# Minibinder design against a Braconidae MD-2-related lipid-recognition protein

The target is an MD-2-related lipid-recognition domain-containing protein from Braconidae, a family of wasps, and the sequence used may cover just one domain.

Target sequence: MYRITLGLVLYLAVSANAAFQDCGSKVGSYNNVTVTNCDPDASICTLTRGKDVSININFELDKDIKKVNSVVHGIILGIPLSFPIAHPNACEASGLKCPMTKDGGPYEYKASLHVETFFPKLKVDVKWELKDENDSNIVCVLVPAELK

Starting binder, 79 residues: GEEEEEEESPEEFRRRMEQIIERFREELRRRRRARGEEDDDEAIERAVELAREKLEEAEQGKISREEAFFMIIGAFLNV

Here is the predicted structure of the unmutated complex.
Amino acid sequence: MYRITLGLVLYLAVSANAAFQDCGSKVGSYNNVTVTNCDPDASICTLTRGKDVSININFELDKDIKKVNSVVHGIILGIPLSFPIAHPNACEASGLKCPMTKDGGPYEYKASLHVETFFPKLKVDVKWELKDENDSNIVCVLVPAELK
Amino acid sequence: GEEEEEEESPEEFRRRMEQIIERFREELRRRRRARGEEDDDEAIERAVELAREKLEEAEQGKISREEAFFMIIGAFLNV
């Protein structure tokens, strides 16, 4: 019974991350994504201006990785716009101990952004990429969001 | 160098903002044509003018580049 329930929990976790879409993970794969105050069953995450938002990504590697850099884009009206983040080196700021081995997983990436009060209220698809030392995607997560 | 925090030059910043303005102009025109509403180009062009004003204010140091970036985006959200 608990073995079947555990399988259902994993299925539900994958289903809850169905609103979060894989946008081009290549040398790794994620199995869970959480975002602050985002209902995993919701079709869109609400990001509150004036507050911090955290993202956690649990992932595995298909090869050894020397460096991890975070790259964030906001897609607004279908137009991808680069959003610089304060600490793009995930080996220094996001809980990853580099270098990382294929067999050393699972790994957990953590990052926070402050949502500024002067940001407009809008809908945005947030594309969150973790890049290796060759600028190849380890994981790519698309998070539909609404700034309020 | 792992600590290469290159600041965007004024010319690079201007070029990037102009490209964003053109992408929004073209996308809004495309969406209106798809709906058969070609007669509202004036509202799109007013948004372009506002966006360019914010770009110039940033170049003059009246607002920050980050503020201008979001005001430029904001100019197109109500068109």

The site is mostly hydrophobic and spans two stretches of the target. One holds strand residues I76, I79, P80 and L81 and loop residues L77, G78 and F83. The other holds loop residues E116, F118, F119, P120 and K121, followed by strand residue L122. Binder helix 1 faces the first stretch, and helix 3 reaches both.

All structures here, and all gains, losses and ties, are computed rather than measured. Every change is made in the binder, on the best design so far, called the baseline.

Round 1. The E2D+R31D+E66I+F70T variant is predicted to bind far more weakly than the baseline. It has no reliable modelled pose. In the baseline, binder R31 on helix 1 hydrogen-bonds to the backbone of target L77, while on helix 3, E66 meets target F118 and F70 lies against target F83, F118, F119 and P120. Aspartate cannot donate that bond and threonine offers much less surface than a ring, but the blame cannot be divided.

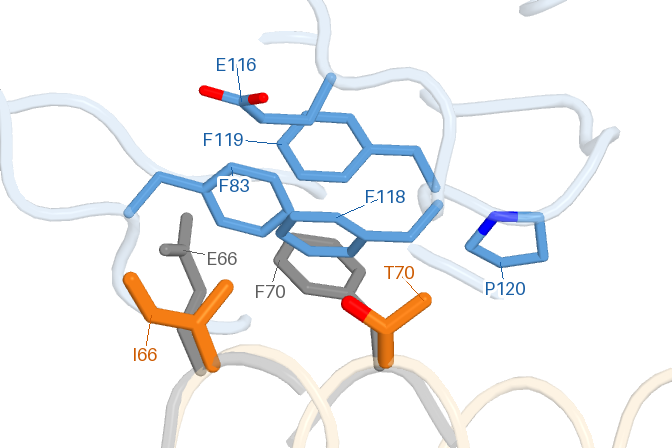
F70T and E66I laid onto the earlier pose near target F83, F118, F119 and P120, with old side chains gray, new ones orange and target residues blue. In every panel, a dashed line is a polar contact in that particular model; the discussion ignores those that don't recur across predictions.

Round 2. Calculations indicate that E2N+F70W favors complex formation. Binder position 2 is in a loop and stays clear of the target. W70 keeps the contacts of F70 and also reaches target L122, so the larger ring is the likelier contributor, plausibly by covering more of this hydrophobic patch. Both changes enter the baseline.

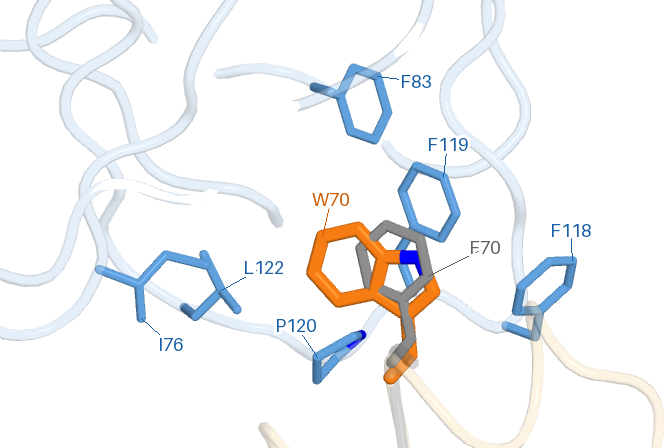
F70W with target F83, F118, F119, P120 and L122.

Round 3. Should I20F+E66I be adopted, the target is expected to be held far more weakly. No dependable pose emerges. Binder I20 on helix 1 normally rests against target L81, where a bulky ring may not fit. E66I also appears in round 1, which makes it suspect, but neither round isolates it.

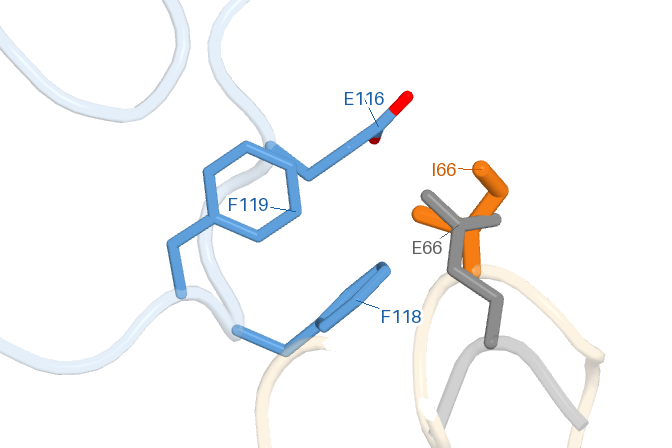
E66I with target E116, F118 and F119.

Round 4. The short version for N2K+E4L+R31K+E66N: likely worse binding, by prediction. The two loop changes make no lasting contact. Binder K31 loses the backbone hydrogen bond and only grazes target L77, and N66 just brushes target F118 and F119. Binder F24 also loses target I76, although binder L77 gains a contact with target L77. Lysine keeps the charge of arginine, so its shorter reach and different bonding geometry may be part of the problem.

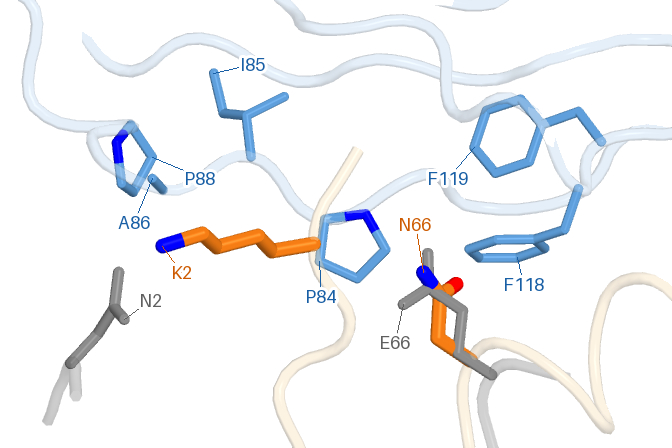
E66N and N2K with target P84, I85, A86, P88, F118 and F119.

Round 5. For L77V, predicted affinity for the target improves. This binder residue on helix 3 goes from touching target P120 and L122 to touching L122 alone, and binder W70 loses L122 too. The contacts do not explain the gain, though a compact side chain might let the helix settle more comfortably. V77 is carried forward.

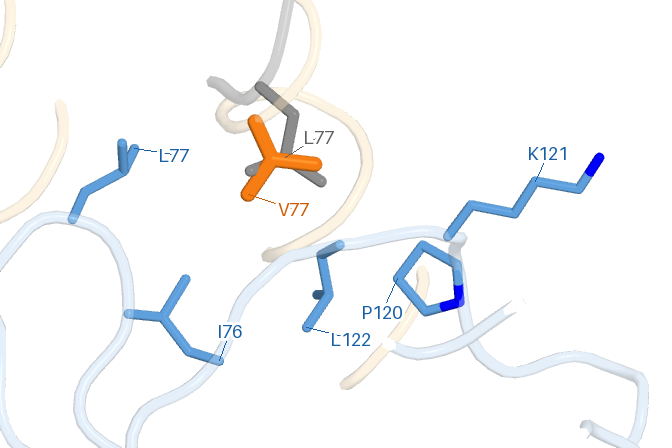
Binder L77V with target I76, L77, P120, K121 and L122.

Round 6. The R31V variant is expected to bind far more weakly than the baseline. Binder R31 both lies against target L77 and hydrogen-bonds to its backbone, whereas the short, nonpolar valine does neither. As the only change, it shows that the prediction depends heavily on this arginine, probably as an anchor for helix 1.

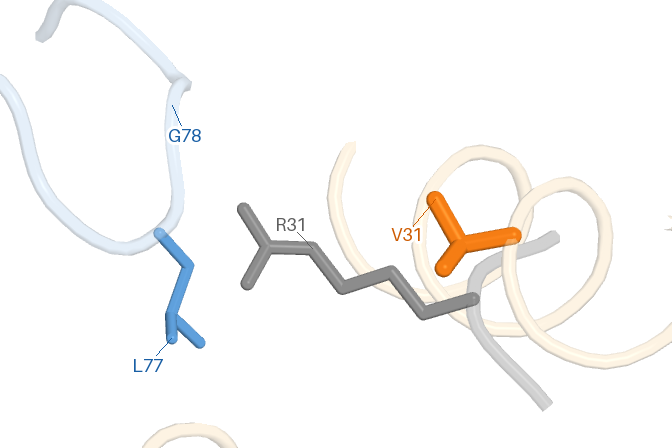
R31V with target L77 and G78.

Round 7. Calculations indicate that R23Y+R31K strongly disfavors complex formation. The variant cannot be placed on the target with confidence. It replaces binder R23, which lies along target I79, as well as the arginine bonded to target L77. K31 retains a pose in round 4, so the rigid tyrosine may add to the damage, though the backgrounds differ.

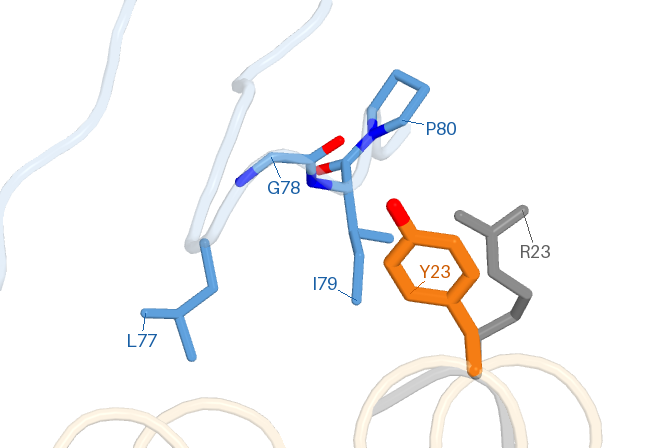
R23Y laid onto the earlier pose near target L77, G78, I79 and P80.

Round 8. Should R14H+E67Q+W70M+V77T be adopted, the target is expected to be held more weakly. Binder position 14 is away from the interface, and the others keep their partners: Q67 meets target F118, M70 the patch from F83 and F118 to P120, and T77 target L122. Contacts alone therefore do not account for the drop. Methionine lacks a broad aromatic face and threonine brings a hydroxyl beside a leucine, and either could make a poorer fit.

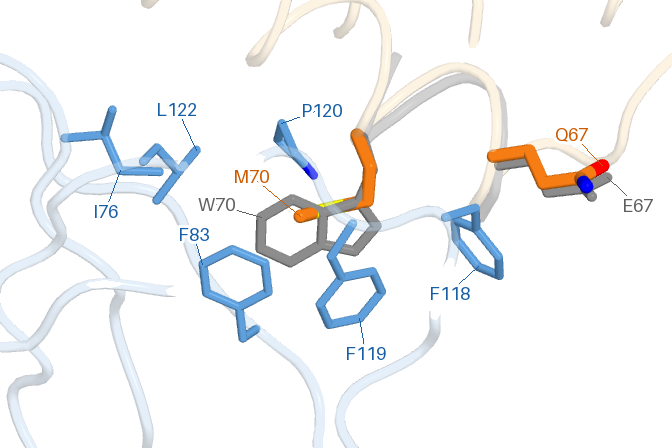
W70M and E67Q with target F83, F118, F119, P120 and L122.

Round 9. The short version for I20V+F24H+L28V+E67A: likely much worse binding, by prediction. No trustworthy pose is found. Binder F24 normally sits at the center of the helix 1 contact, against target I76, L77, I79 and L81, a greasy surface that should suit the more polar histidine poorly. The other changes shorten side chains beside target L81, L77 and F118, so the loss may be cumulative.

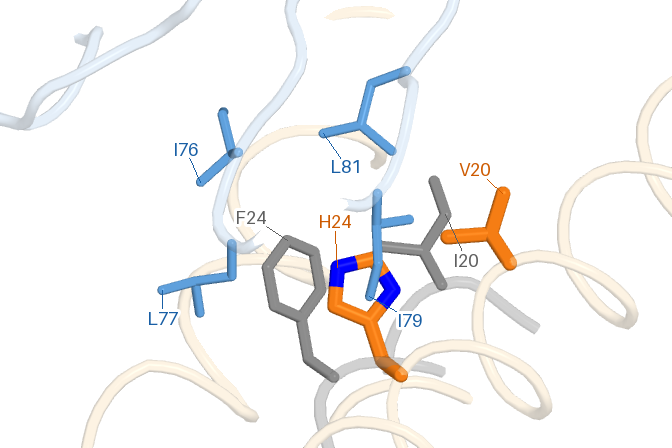
F24H and I20V with target I76, L77, I79 and L81.

Round 10. For G1L, predicted affinity for the target is about the same. Neither residue engages the target from the binder's N-terminus, so the added hydrophobic side chain presumably has nothing to bury against. The baseline keeps G1.

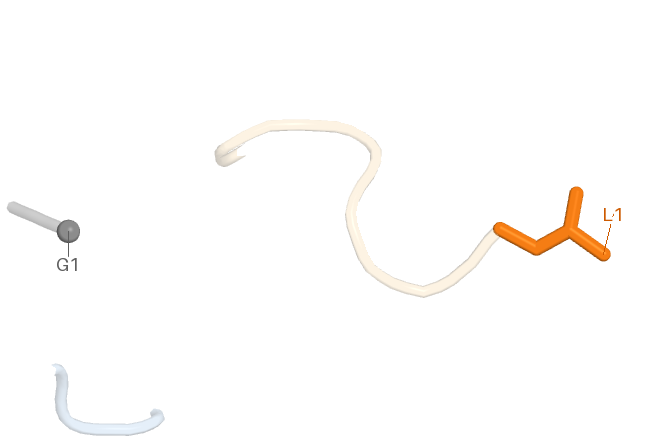
G1L, with the old binder laid onto the new pose and no target residue close enough to draw.

Round 11. The E4N+E18M+E66F+F76L variant is predicted to bind more strongly than the baseline. Binder E66 touches target F118 but sits near the like charge of target E116. F66 removes that repulsion and lies against target E116, F118 and F119. Binder positions 4 and 18 stay off the interface, and L76 gives up a faint touch on target L77. F66 is the most plausible cause, though it is not isolated. Since I66 and N66 also remove the charge yet appear in poorer variants, the ring may matter as well. All four changes are carried forward.

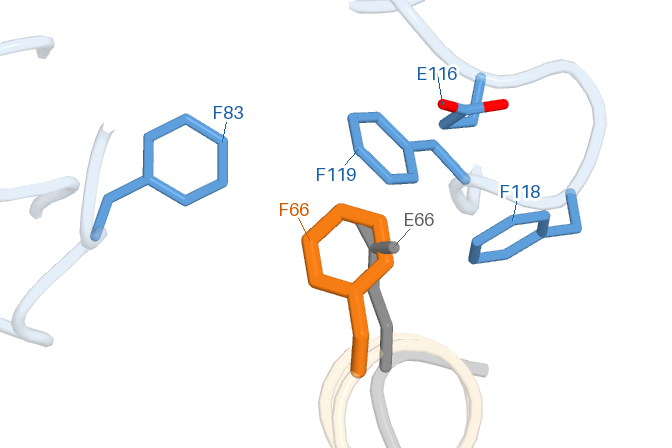
E66F with target F83, E116, F118 and F119.

Round 12. Calculations indicate that N78S is roughly neutral toward complex formation. Binder N78 on helix 3 only skims target K121, and serine loses that touch. Elsewhere, binder W70 gains target I76 and F66 loses target E116. These contacts appear marginal, and the baseline stands.

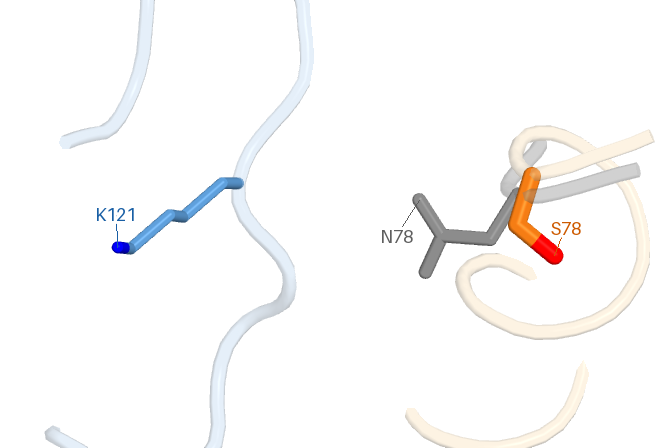
N78S with target K121.

Round 13. Should E8M+R23M be adopted, the target is expected to be held more weakly. Binder position 8 is in a loop off the interface, and M23 still rests on target I79. Binder W70 and F66 shift as in the neutral round 12, so the contacts offer no clear explanation.

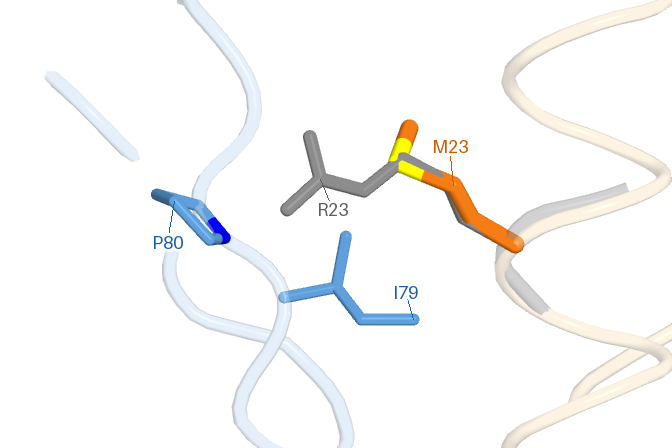
R23M with target I79 and P80.

Round 14. The short version for E3Q+E6K+R23L+N78H: likely no change in predicted binding. The loop changes stay clear of the target, and binder L23 keeps the contact with target I79. H78 forms a hydrogen bond to the backbone of target K121. Binder F66 trades target E116 for F83, and W70 gains target I76. The new bond may be worth little, or may offset a cost of losing R23. None of the changes is kept.

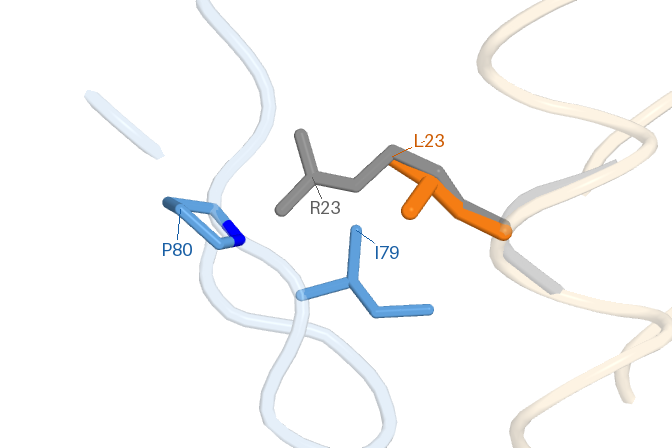
R23L with target I79 and P80.

Round 15. For F24M+E27M+R31Y+E67Y, predicted affinity for the target worsens sharply. Binder Y67 still meets target F118, but helix 1 loses much of its hold. M24 only grazes target L77 in place of the broad contact made by F24, M27 leaves target I79 and just brushes L77, and Y31 loses both the hydrogen bond and the contact with L77. Given round 6, losing R31 could be enough by itself.

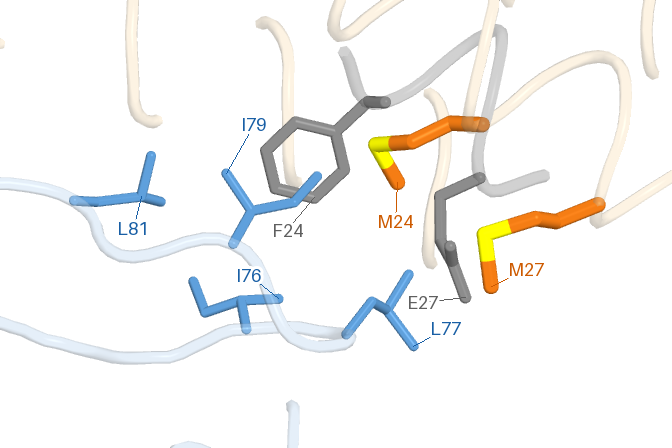
F24M and E27M with target I76, L77, I79 and L81.

Round 16. The E6N variant is expected to bind on par with the baseline. Neither side chain at this binder loop position makes lasting contact with the target, and its charge seems to matter little. E6 stays.

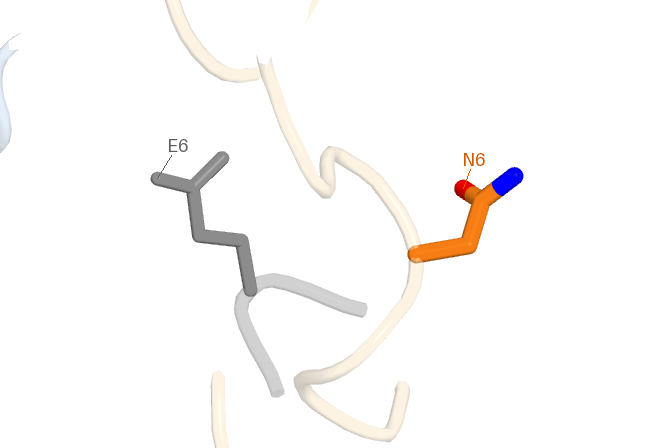
E6N, with the old binder laid onto the new pose and no target residue near enough to show.

Round 17. Calculations indicate that R23M+I73V disfavors complex formation. Binder M23 again keeps target I79. On helix 3, I73 spans target I76 and L81, while valine, a carbon shorter, reaches only I76. That gap could explain the loss, but R23M is shared with the weaker variant of round 13 and may contribute.

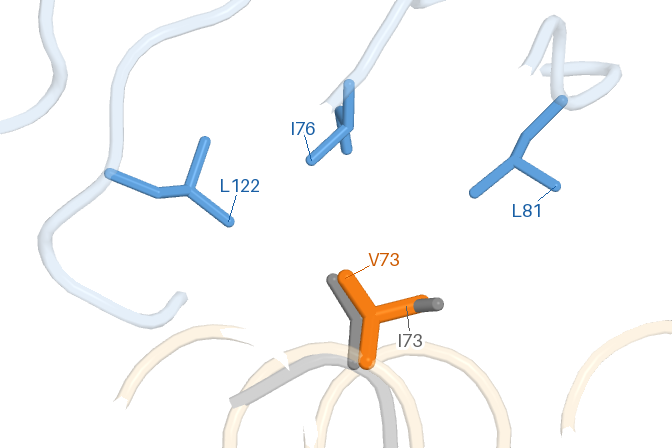
I73V with target I76, L81 and L122.

The best design overall comes from round 11 and carries E2N+E4N+E18M+E66F+F70W+F76L+L77V. It is predicted to bind far better than the start, with a confidently modelled interface.

Final binder: GNENEEEESPEEFRRRMMQIIERFREELRRRRRARGEEDDDEAIERAVELAREKLEEAEQGKISRFEAFWMIIGALVNV

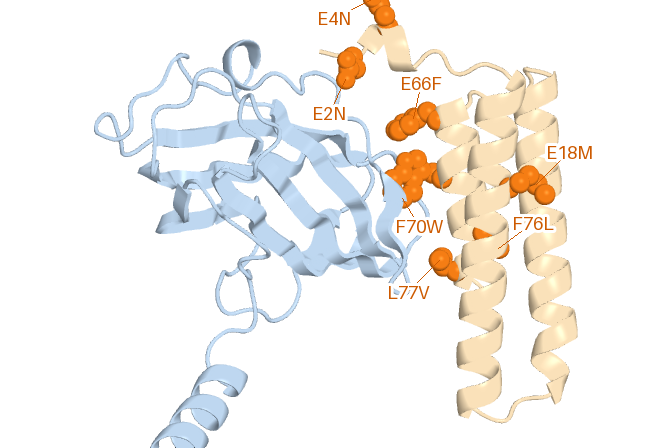
The final complex, with the target pale blue, the binder pale orange and side chains that differ from the start as orange spheres.

For this target, the predictions favor a broad hydrophobic face with a polar anchor. On binder helix 1, the best-supported requirement is R31, bonded to the backbone of target L77; every variant replacing it fares worse. Binder F24 covers target I76, L77, I79 and L81, flanked by I20 on target L81 and by R23 and E27 along target I79. Keeping these is favored, although none is tested alone and leucine at 23 is tolerated in one combination.

On binder helix 3, the predictions favor large aromatics, F66 and W70, against the target patch around F118 and F119, with E67 alongside. Binder F69 meets target L81, I73 bridges target I76 and L81, and a compact valine at 77 suits target L122 better than leucine. The changes to avoid are replacing R31, shrinking or adding polarity to the hydrophobic center at binder 24, 70 and 73, and probably placing a negative charge near target E116. Single changes in the binder's N-terminal loop or at position 78 make little predicted difference.